# Editing a nanobody against an RHS repeat domain-containing protein

The target was an RHS repeat domain-containing protein from Rosenbergiella epipactidis.

Target sequence: RYRSASNELNHFEYDAVGQLTTTRNGQGEVITREWDSRGRMIGLRNPNQQRYQFIWGADSQLIAQVGLDGVTTRHYYDAAGRARAQTFAHDH

Starting nanobody, numbered sequentially along the chain like the target: QVQLQESGGGLVQAGGSLRLSCAASGRTFMLGNMGWFRQAPGKEREFVAAINLEGGSTKYVDSVKGRFTISRDNSKNTVYLEMNSLKPEDTAVYYCGASLLPGALYRTPVYYQYWGQGTQVTVSS

Predicted structure:
């Protein structure tokens, strides 16, 4: 299902609730996005099909992300809501 | 795999101006935010400015509004921070970050997946 808009030769597709799922540039490169039921982005796939993951807490704070190298970065928040980050190596 | 390189830092007197550049290389088809953050010794990295690569909207921390301008070149490979009316409290290492997250998610370092090495800005009184 395809709803599109163009900007600088980019083409955009959206899901049924209007969230951006696909962007294609004039060179044929594609970025895709995945959303959870609350409208938060949980995944992004770059033109090389490599995937980033984003993990959200109940209060919609970003609590972790998984990069292309499999490394997970976890974010911790203090009582004032200020974020502090820790990076863990991927376990193989 | 995006690599970011800042340039344009230096020593300047209060009231002066500098223009920082952030060049992106590697995979350059990106649609989230590019942002500038700064970190003074002993302080946390704080948000300065961001520009959304899809729509071009800009955001600034209140302390720099009217003095700093974030912009991008037509290729979207380079982002600039024009800094005018500089004050000693602007002294910091300035970092460029790139985010894959939606445009509303720009204000904290946790939203940015790629970072440059930083460029020193020193404003003397």
């Amino acid at each position: 299902r395809y709803r599109s808009a163009s900007n600088e030769l980019n083409h955009f597709e959206y899901d049924a609730v209007g969230q951006l799922t696909t962007t294609r540039n004039g060179q044929g490169e594609v970025i895709t996005r995945e959303w959870d039921s609350r409208g938060r982005m949980i995944g992004l796939r770059n033109p090389n099909q490599q995937r980033y993951q984003f993990i959200w807490g109940a209060d919609s704070q970003l609590i972790a992300q998984v990069g292309l190298d499999g490394v997970t970065t976890r974010h911790y928040y203090d009582a004032a809501g200020r974020a502090r980050a820790q990076t863990f190596a991927h376990d193989h | 795999q995006v690599q970011l390189q800042e340039s344009g830092g230096g020593l300047v007197q209060a009231g002066g101006s500098l223009r920082l550049s952030c060049a992106a290389s590697g995979r350059t088809f990106m649609l989230g935010n590019m942002g500038w953050f700064r970190q003074a010794p002993g302080k946390e990295r704080e948000f300065v400015a961001a520009i959304n690569l899809e729509g071009g909207s800009t955001k600034y921390v209140d302390s720099v509004k009217g003095r700093f301008t974030i912009s991008r070149d037509n290729s979207k490979n380079t982002v600039y921070l024009e800094m005018n009316s500089l004050k000693p409290e602007d002294t910091a290492v300035y970092y460029c970050g790139a985010s894959l997250l939606p445009g509303a998610l720009y204000r904290t370092p946790v939203y940015y997946q790629y970072w440059g090495q930083g460029t020193q800005v020193t404003v003397s009184s």

All structures and binding changes were predicted computationally, and none was confirmed by measurement.

## L100G/L101R

For the L100G/L101R mutant, predicted binding to the target deteriorated sharply. These CDR3 leucines had rested on the target's aromatic rings, L100 on Y52 and F54, and L101 on F54. The mutant could not be placed reliably on the target. Glycine removes a side chain and arginine brings charge to a nonpolar patch, so either could have been responsible. The starting sequence remained the working design.

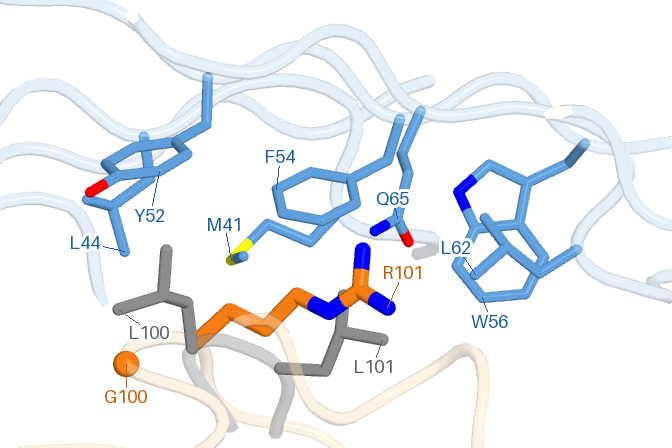
L100G/L101R overlaid on the earlier pose near target Y52, F54 and W56, with old side chains gray, new ones orange and target residues blue. Each close-up shows one of several predicted models, with close polar atoms joined by dashes; the description keeps to bonds found in a majority of the models.

## Q113D

Q113D gave a much worse predicted binder, with no dependable pose. In CDR3, Q113 had lain against target F54 and hydrogen-bonded to target Q65. Aspartate is shorter, charged and unable to donate a side-chain hydrogen bond, which may have made it a poor substitute beside that ring. Glutamine was kept.

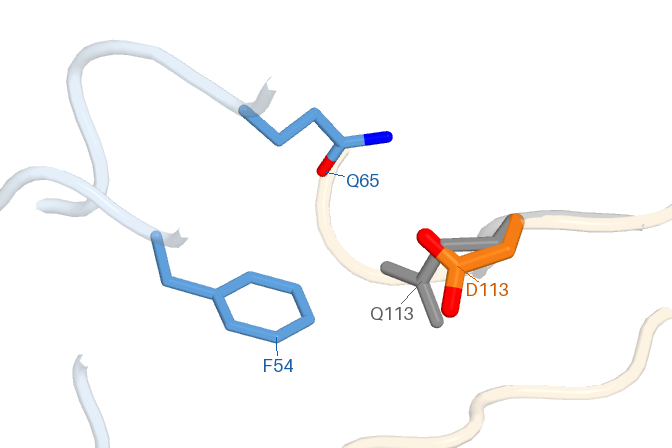
Q113D overlaid on the earlier pose, beside target F54 and Q65.

## M30F/Y114V

The M30F/Y114V mutant was predicted to bind more strongly than the working design. In CDR1, M30 had made no lasting contact, whereas F30 packed against target I31 and L44 and formed a backbone hydrogen bond to target R33. In CDR3, Y114V gave up both packing and a hydrogen bond with target Y52.

The nanobody shifted, bringing its L100 onto target L44 and its V110 onto target L62, while its L31 left target I31. A ring covering aliphatic side chains was a plausible source of the gain, although this mutant alone could not separate the edits. Both were carried into the working design.

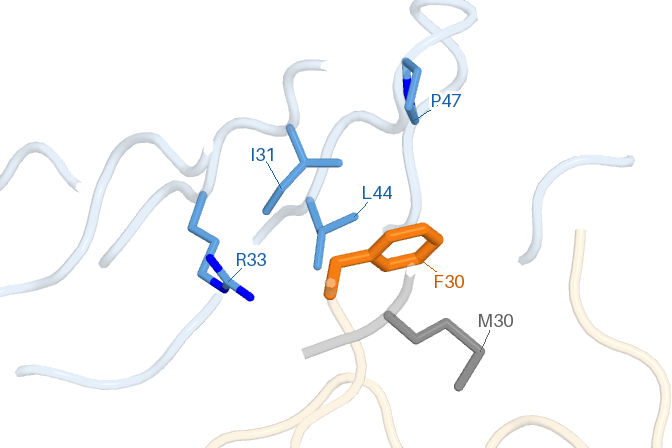
M30F with target I31, R33, L44 and P47.

## R27K/Y111R

After R27K/Y111R, the nanobody was predicted to bind more loosely. In CDR1, lysine preserved the packing and salt bridge that R27 had made with target E29. In CDR3, R111 kept the tyrosine's contact with target L62, reached target W56 and hydrogen-bonded to the backbone of target S60. However, the pose moved and binder L100 lost target L44. The added contacts evidently did not compensate, and neither edit was kept.

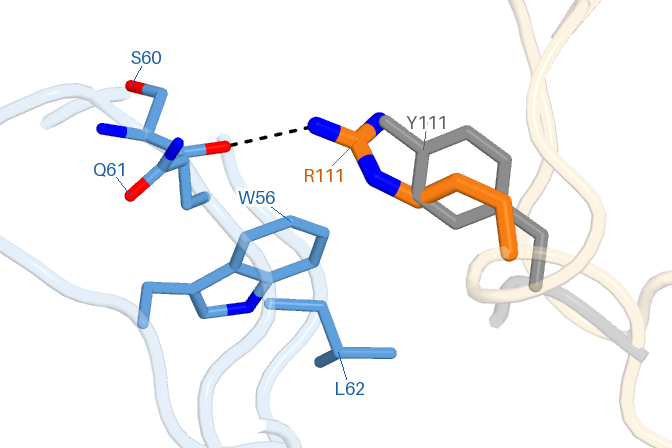
Y111R with target W56, S60, Q61 and L62.

## Y112V/Q113K

For Y112V/Q113K, predicted affinity fell far below that of the working design, and no trustworthy pose emerged. Of these CDR3 residues, Y112 had no stable target contact, while Q113 had engaged target F54 and Q65. Lysine, like aspartate before it, put a charge in place of a neutral amide, but the loss of the neighboring tyrosine could also have mattered. The pair was discarded.

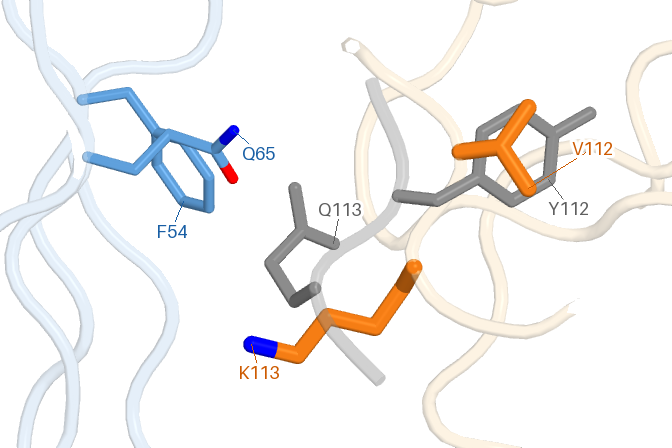
Y112V/Q113K with target F54 and Q65.

## F30L

Introduced into the working design, F30L produced a predicted loss in binding. The pose shifted, and leucine held neither the packing on target I31 and L44 nor the backbone hydrogen bond to target R33. Since methionine had also failed to engage, this CDR1 position seemed to need more than hydrophobicity, perhaps the broad, rigid face of a ring. F30 stayed.

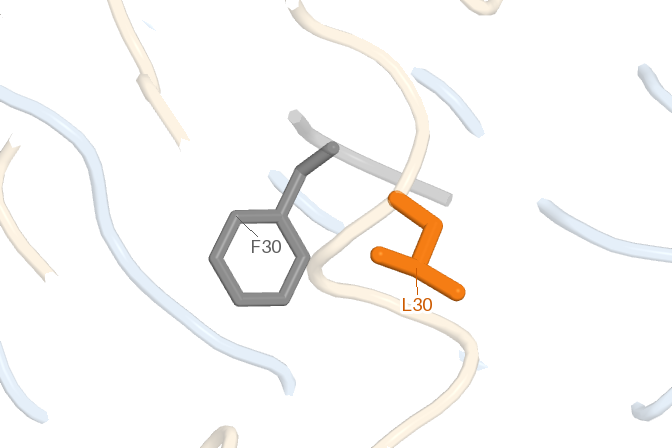
F30L with the old binder overlaid on the new pose and no target residue near enough to draw.

## F30N

With F30N, modelled binding to the target weakened. The small, polar asparagine kept none of the ring's contacts. Binder L31 returned to target I31, but binder F29 lost target T23, V110 lost target L62, and Q113 lost its hydrogen bond to target Q65. Together with F30L, this suggested that the retained phenylalanine helped seat the nanobody and had contributed to the earlier gain.

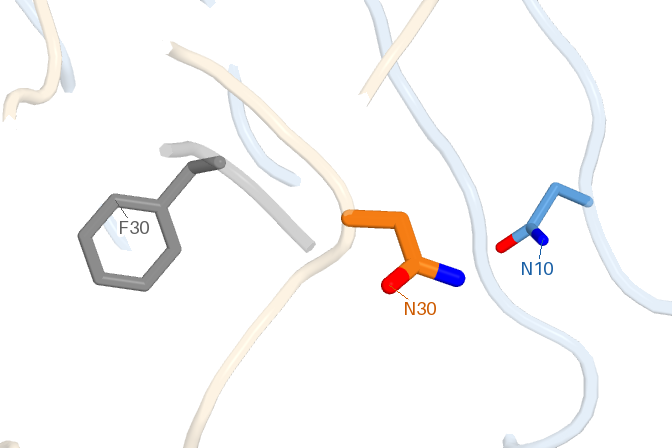
F30N near target N10, with the old binder overlaid on the new pose.

## L101E/Y111V

L101E/Y111V was a far poorer binder in the prediction and had no reliable pose. Within CDR3, L101 had packed against target F54 and W56, and Y111 against target L62. Burying a carboxylate against those rings would be costly, and valine has much less reach than tyrosine. Either could explain the outcome, and neither was adopted.

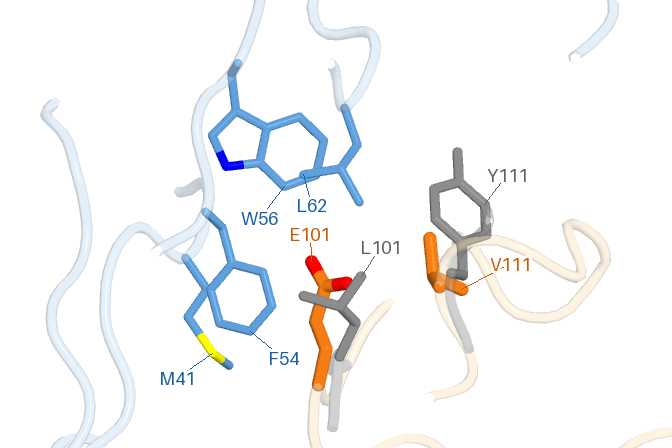
L101E/Y111V with target M41, F54, W56 and L62.

## F29P/V110Y

The F29P/V110Y mutant was expected to bind much less strongly than the working design. In CDR1, F29 had spread across target T23, N25, E29, I31 and P47, of which proline retained only I31. In CDR3, Y110 kept target H75, traded L62 for Y77, A83 and Q86, and hydrogen-bonded to the target backbone at R84 and A85.

In the altered pose, binder Y111 gained contacts with target W56 and the L62 backbone, but binder F30 and L100 both left target L44, and Q113 lost its bond to target Q65. Gains at the edge apparently could not replace this central packing. The pair was dropped.

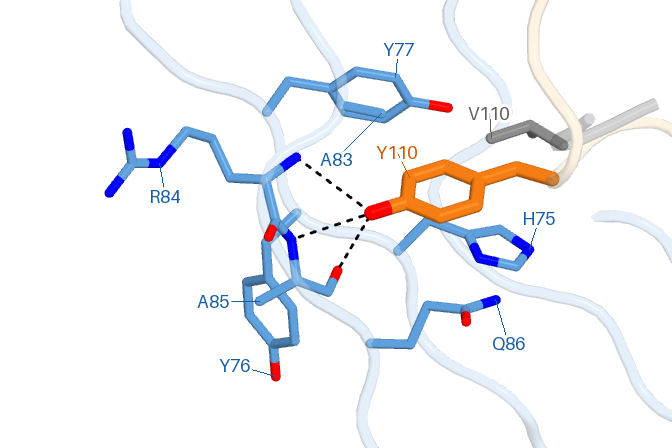
V110Y with target H75, Y77, A83, R84, A85 and Q86.

## L101G

After L101G, the nanobody was predicted to bind far more loosely, and its position on the target became uncertain. This single CDR3 edit removed the side chain lying on target F54 and W56 and probably loosened the loop as well. With the arginine and glutamate mutants, it pointed to a need for nonpolar bulk here. L101 was retained.

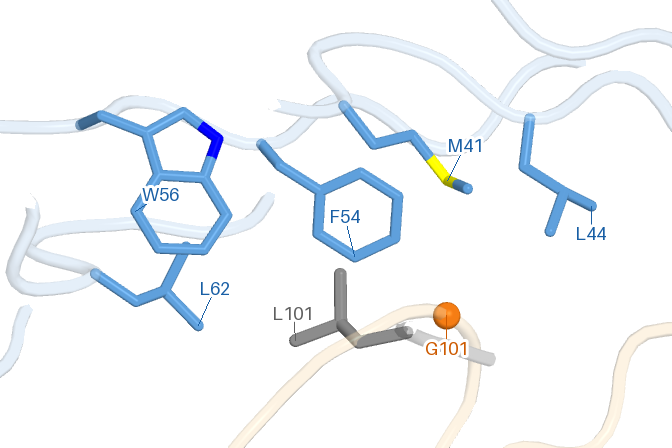
L101G with target M41, L44, F54, W56 and L62.

## F29W/V110A

For F29W/V110A, predicted affinity stayed about level. In CDR1, tryptophan covered target T23, N25, E29 and I31 as phenylalanine had, losing P47 but adding a hydrogen bond to E29. In CDR3, alanine kept target H75 and lost L62.

As the pose adjusted, binder R27 hydrogen-bonded to target N48, and binder Y111 engaged target W56 and the L62 backbone. Meanwhile, binder F30 lost its bond to target R33, and L100 left target L44. These changes appeared to cancel, and the working design was unchanged.

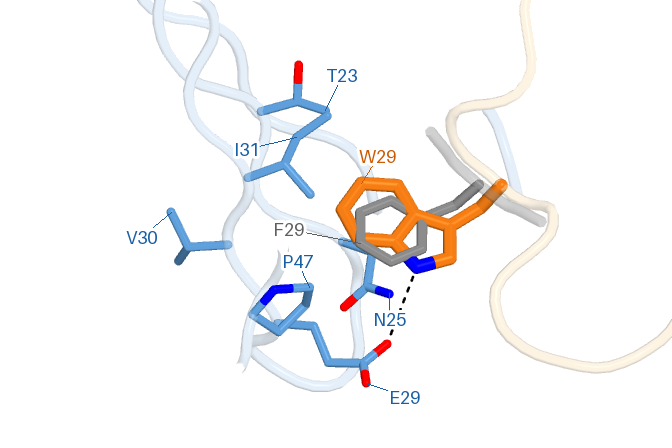
F29W with target T23, N25, E29, I31 and P47.

## F29L/L100F

F29L/L100F produced a computed loss in binding. In CDR1, leucine reached only target T23 and N25, while in CDR3, phenylalanine kept the same partners as L100, target L44, Y52 and F54. The pose changed, and binder F30 picked up target N46 and P47. Reduced coverage at position 29 was the more visible cost, although a poorer fit of F100 could not be excluded. Neither edit was carried forward.

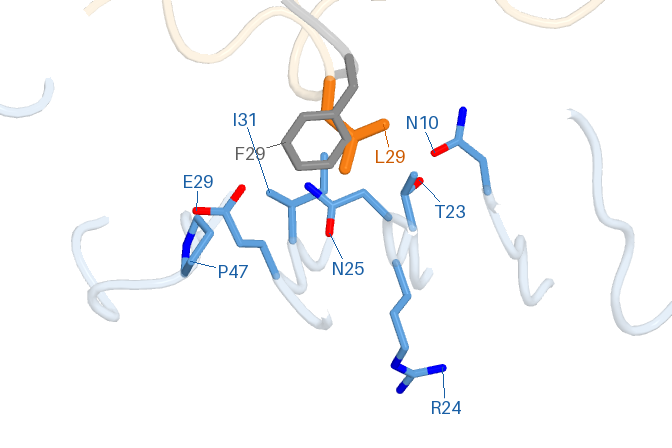
F29L with target T23, N25, E29, I31 and P47.

## F29T/P109Y

For F29T/P109Y, predicted binding deteriorated. Threonine merely grazed target N25, leaving most of the patch beneath this CDR1 position uncovered. In CDR3, P109 had made no persistent contact, and tyrosine only brushed target R84 and A85. Binder Y111 gained target W56 and the L62 backbone, but L100 lost target L44 and V110 lost target L62. The new ring seemed a poor exchange for the old one, and the pair was set aside.

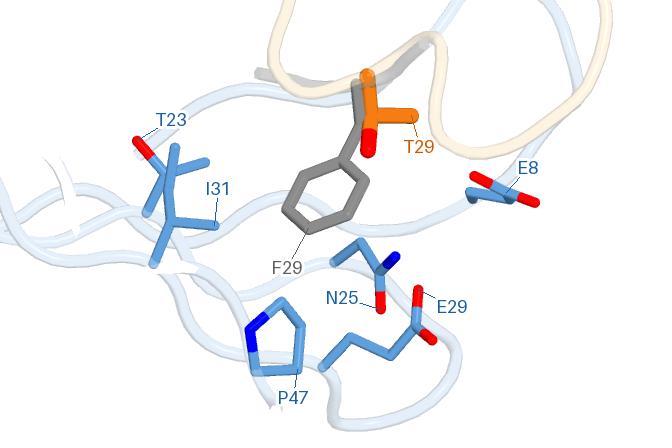
F29T with target T23, N25, E29, I31 and P47.

## Y112L

Y112L yielded a much weaker predicted binder with no credible pose. Contacts did not explain this, because Y112 had not consistently touched the target. The tyrosine may have supported the shape of CDR3, which would also fit the result of Y112V/Q113K. It was left in place.

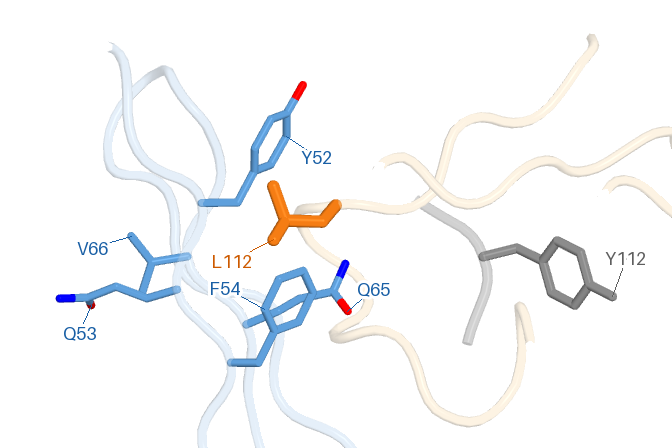
Y112L overlaid on the earlier pose near target Y52, Q53, F54, Q65 and V66.

## E54D

The E54D mutant was modelled as binding more strongly than the working design. In CDR2, E54 had formed a salt bridge with target R33 in the starting complex, but by now it only skimmed target L20 and R33. Aspartate made no regular contact at all.

The nanobody settled differently: its L53 met target F12, F30 reached target N46, and the L100 backbone hydrogen-bonded to target R33, although V110 lost target L62. The benefit was therefore probably indirect, with the shorter side chain allowing other residues to fit better. E54D joined the working design.

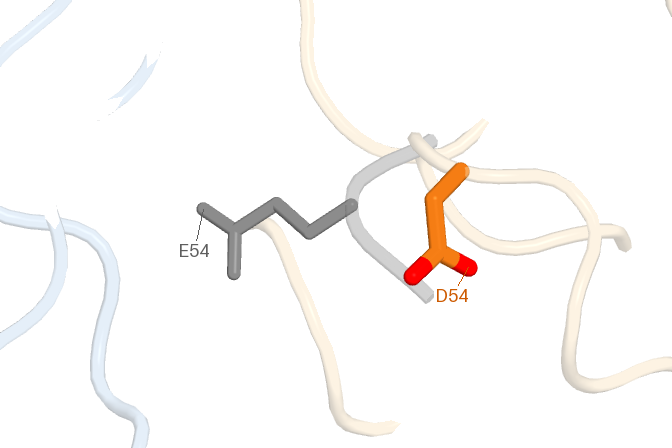
E54D with the old binder overlaid on the new pose and no target residue near enough to draw.

## P102W/V110Y

After P102W/V110Y, the nanobody was expected to bind less tightly. Both edits enlarged CDR3 residues. Tryptophan kept the proline's contacts with target L20 and W35 but exchanged R33 for Y14, while Y110 extended from target H75 to Y77, A83 and A85. The contacts offered no clear explanation, though removing proline may have cost the loop some rigidity. Both edits were rejected.

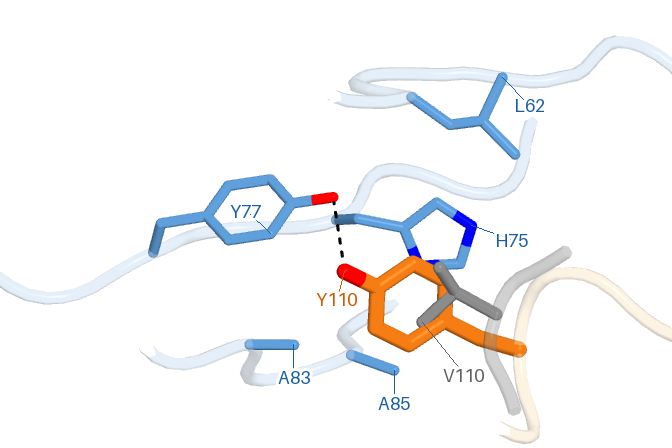
V110Y with target L62, H75, Y77, A83 and A85.

## F29Y/Y111Q

For F29Y/Y111Q, computed affinity fell steeply. In CDR1, tyrosine preserved the phenylalanine's packing and added a hydrogen bond to the backbone of target E29. In CDR3, glutamine lost everything Y111 had provided: packing on target W56 and L62 and a hydrogen bond to the L62 backbone.

Binder R27 gained target P47 and N48, and P102 gained target M41, but L53 left target F12 and L100 lost target R33 and L44. Losing Y111 was the likelier cause, though the edits were not tested separately. Neither was kept.

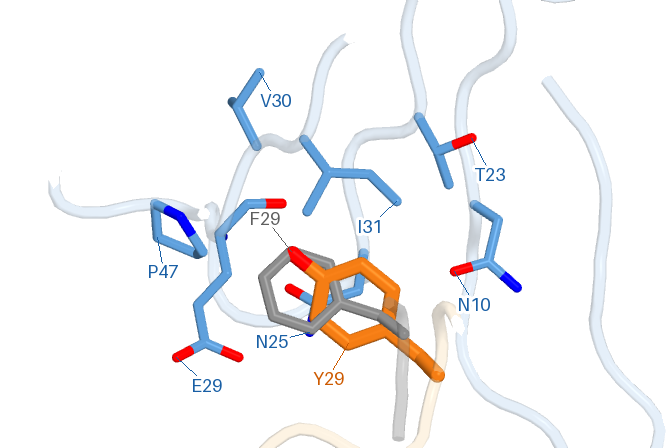
F29Y with target T23, N25, E29, V30 and I31.

## F29D/G32S

Introduced into the working design, the CDR1 edits F29D/G32S produced a predicted drop in binding. Aspartate kept only target I31 from the ring's patch and made a backbone hydrogen bond to target R33, while serine lost the glycine's faint contact with R33.

In the shifted pose, binder R27, F30 and P102 gained target P47, Y52 and M41, respectively. However, binder F30 and L100 lost their bonds to target R33, and L53 left target F12. A small acidic residue was probably a poor match for a patch containing target E29. The working design stood.

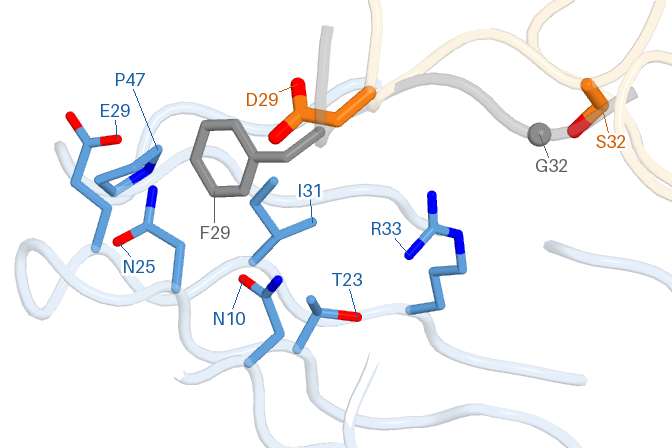
F29D/G32S with target T23, N25, E29, I31 and R33.

## The design with M30F/E54D/Y114V

The best design overall carried M30F/E54D/Y114V. It was predicted to bind better than the starting nanobody, and its interface was modelled with confidence.

Final sequence: QVQLQESGGGLVQAGGSLRLSCAASGRTFFLGNMGWFRQAPGKEREFVAAINLDGGSTKYVDSVKGRFTISRDNSKNTVYLEMNSLKPEDTAVYYCGASLLPGALYRTPVYYQVWGQGTQVTVSS

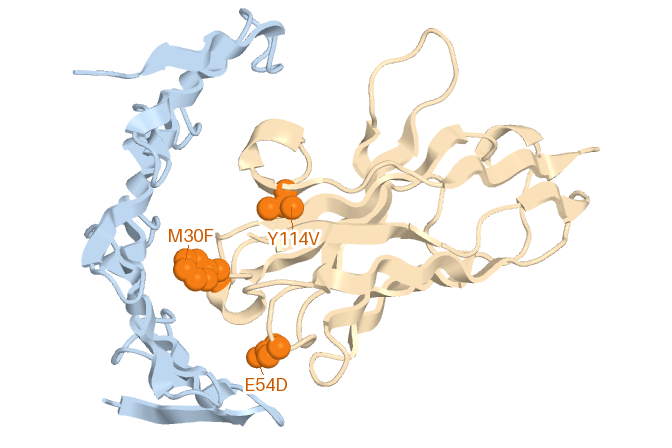
The whole complex, with the target pale blue, the nanobody pale orange and the side chains that differ from the start as orange spheres.

## What this target wants from a binder

The predictions favored nonpolar coverage of the target's strands. In CDR1, that meant phenylalanine at position 30, against target I31, L44 and N46, and a large ring at 29, over target T23, N25, E29 and I31. Tryptophan at 29 was tolerated alongside V110A. Binder R27 supplied a salt bridge to target E29. In CDR2, aspartate was preferred to glutamate at 54, in a pose that set L53 on target F12.

In CDR3, the favored arrangement placed L100 and L101 across target M41, L44, Y52, F54 and W56, with P102 on target L20, R33 and W35. Binder Y106 and Y111 both met target W56, Y111 also held target L62, V110 touched target H75, and the neutral Q113 lay on target F54. The backbones of binder F30 and L100 hydrogen-bonded to target R33.

The predictions disfavored glycine at 101, aspartate at 113, leucine or asparagine at 30, and leucine in place of Y112, even though that tyrosine lay outside the contacts. Paired edits also argued, less directly, against charge at 101, small residues at 29, replacing Y111 and enlarging V110 to tyrosine. Preserving the central packing and the residues that may shape the loops appeared to matter more than adding contacts at the rim.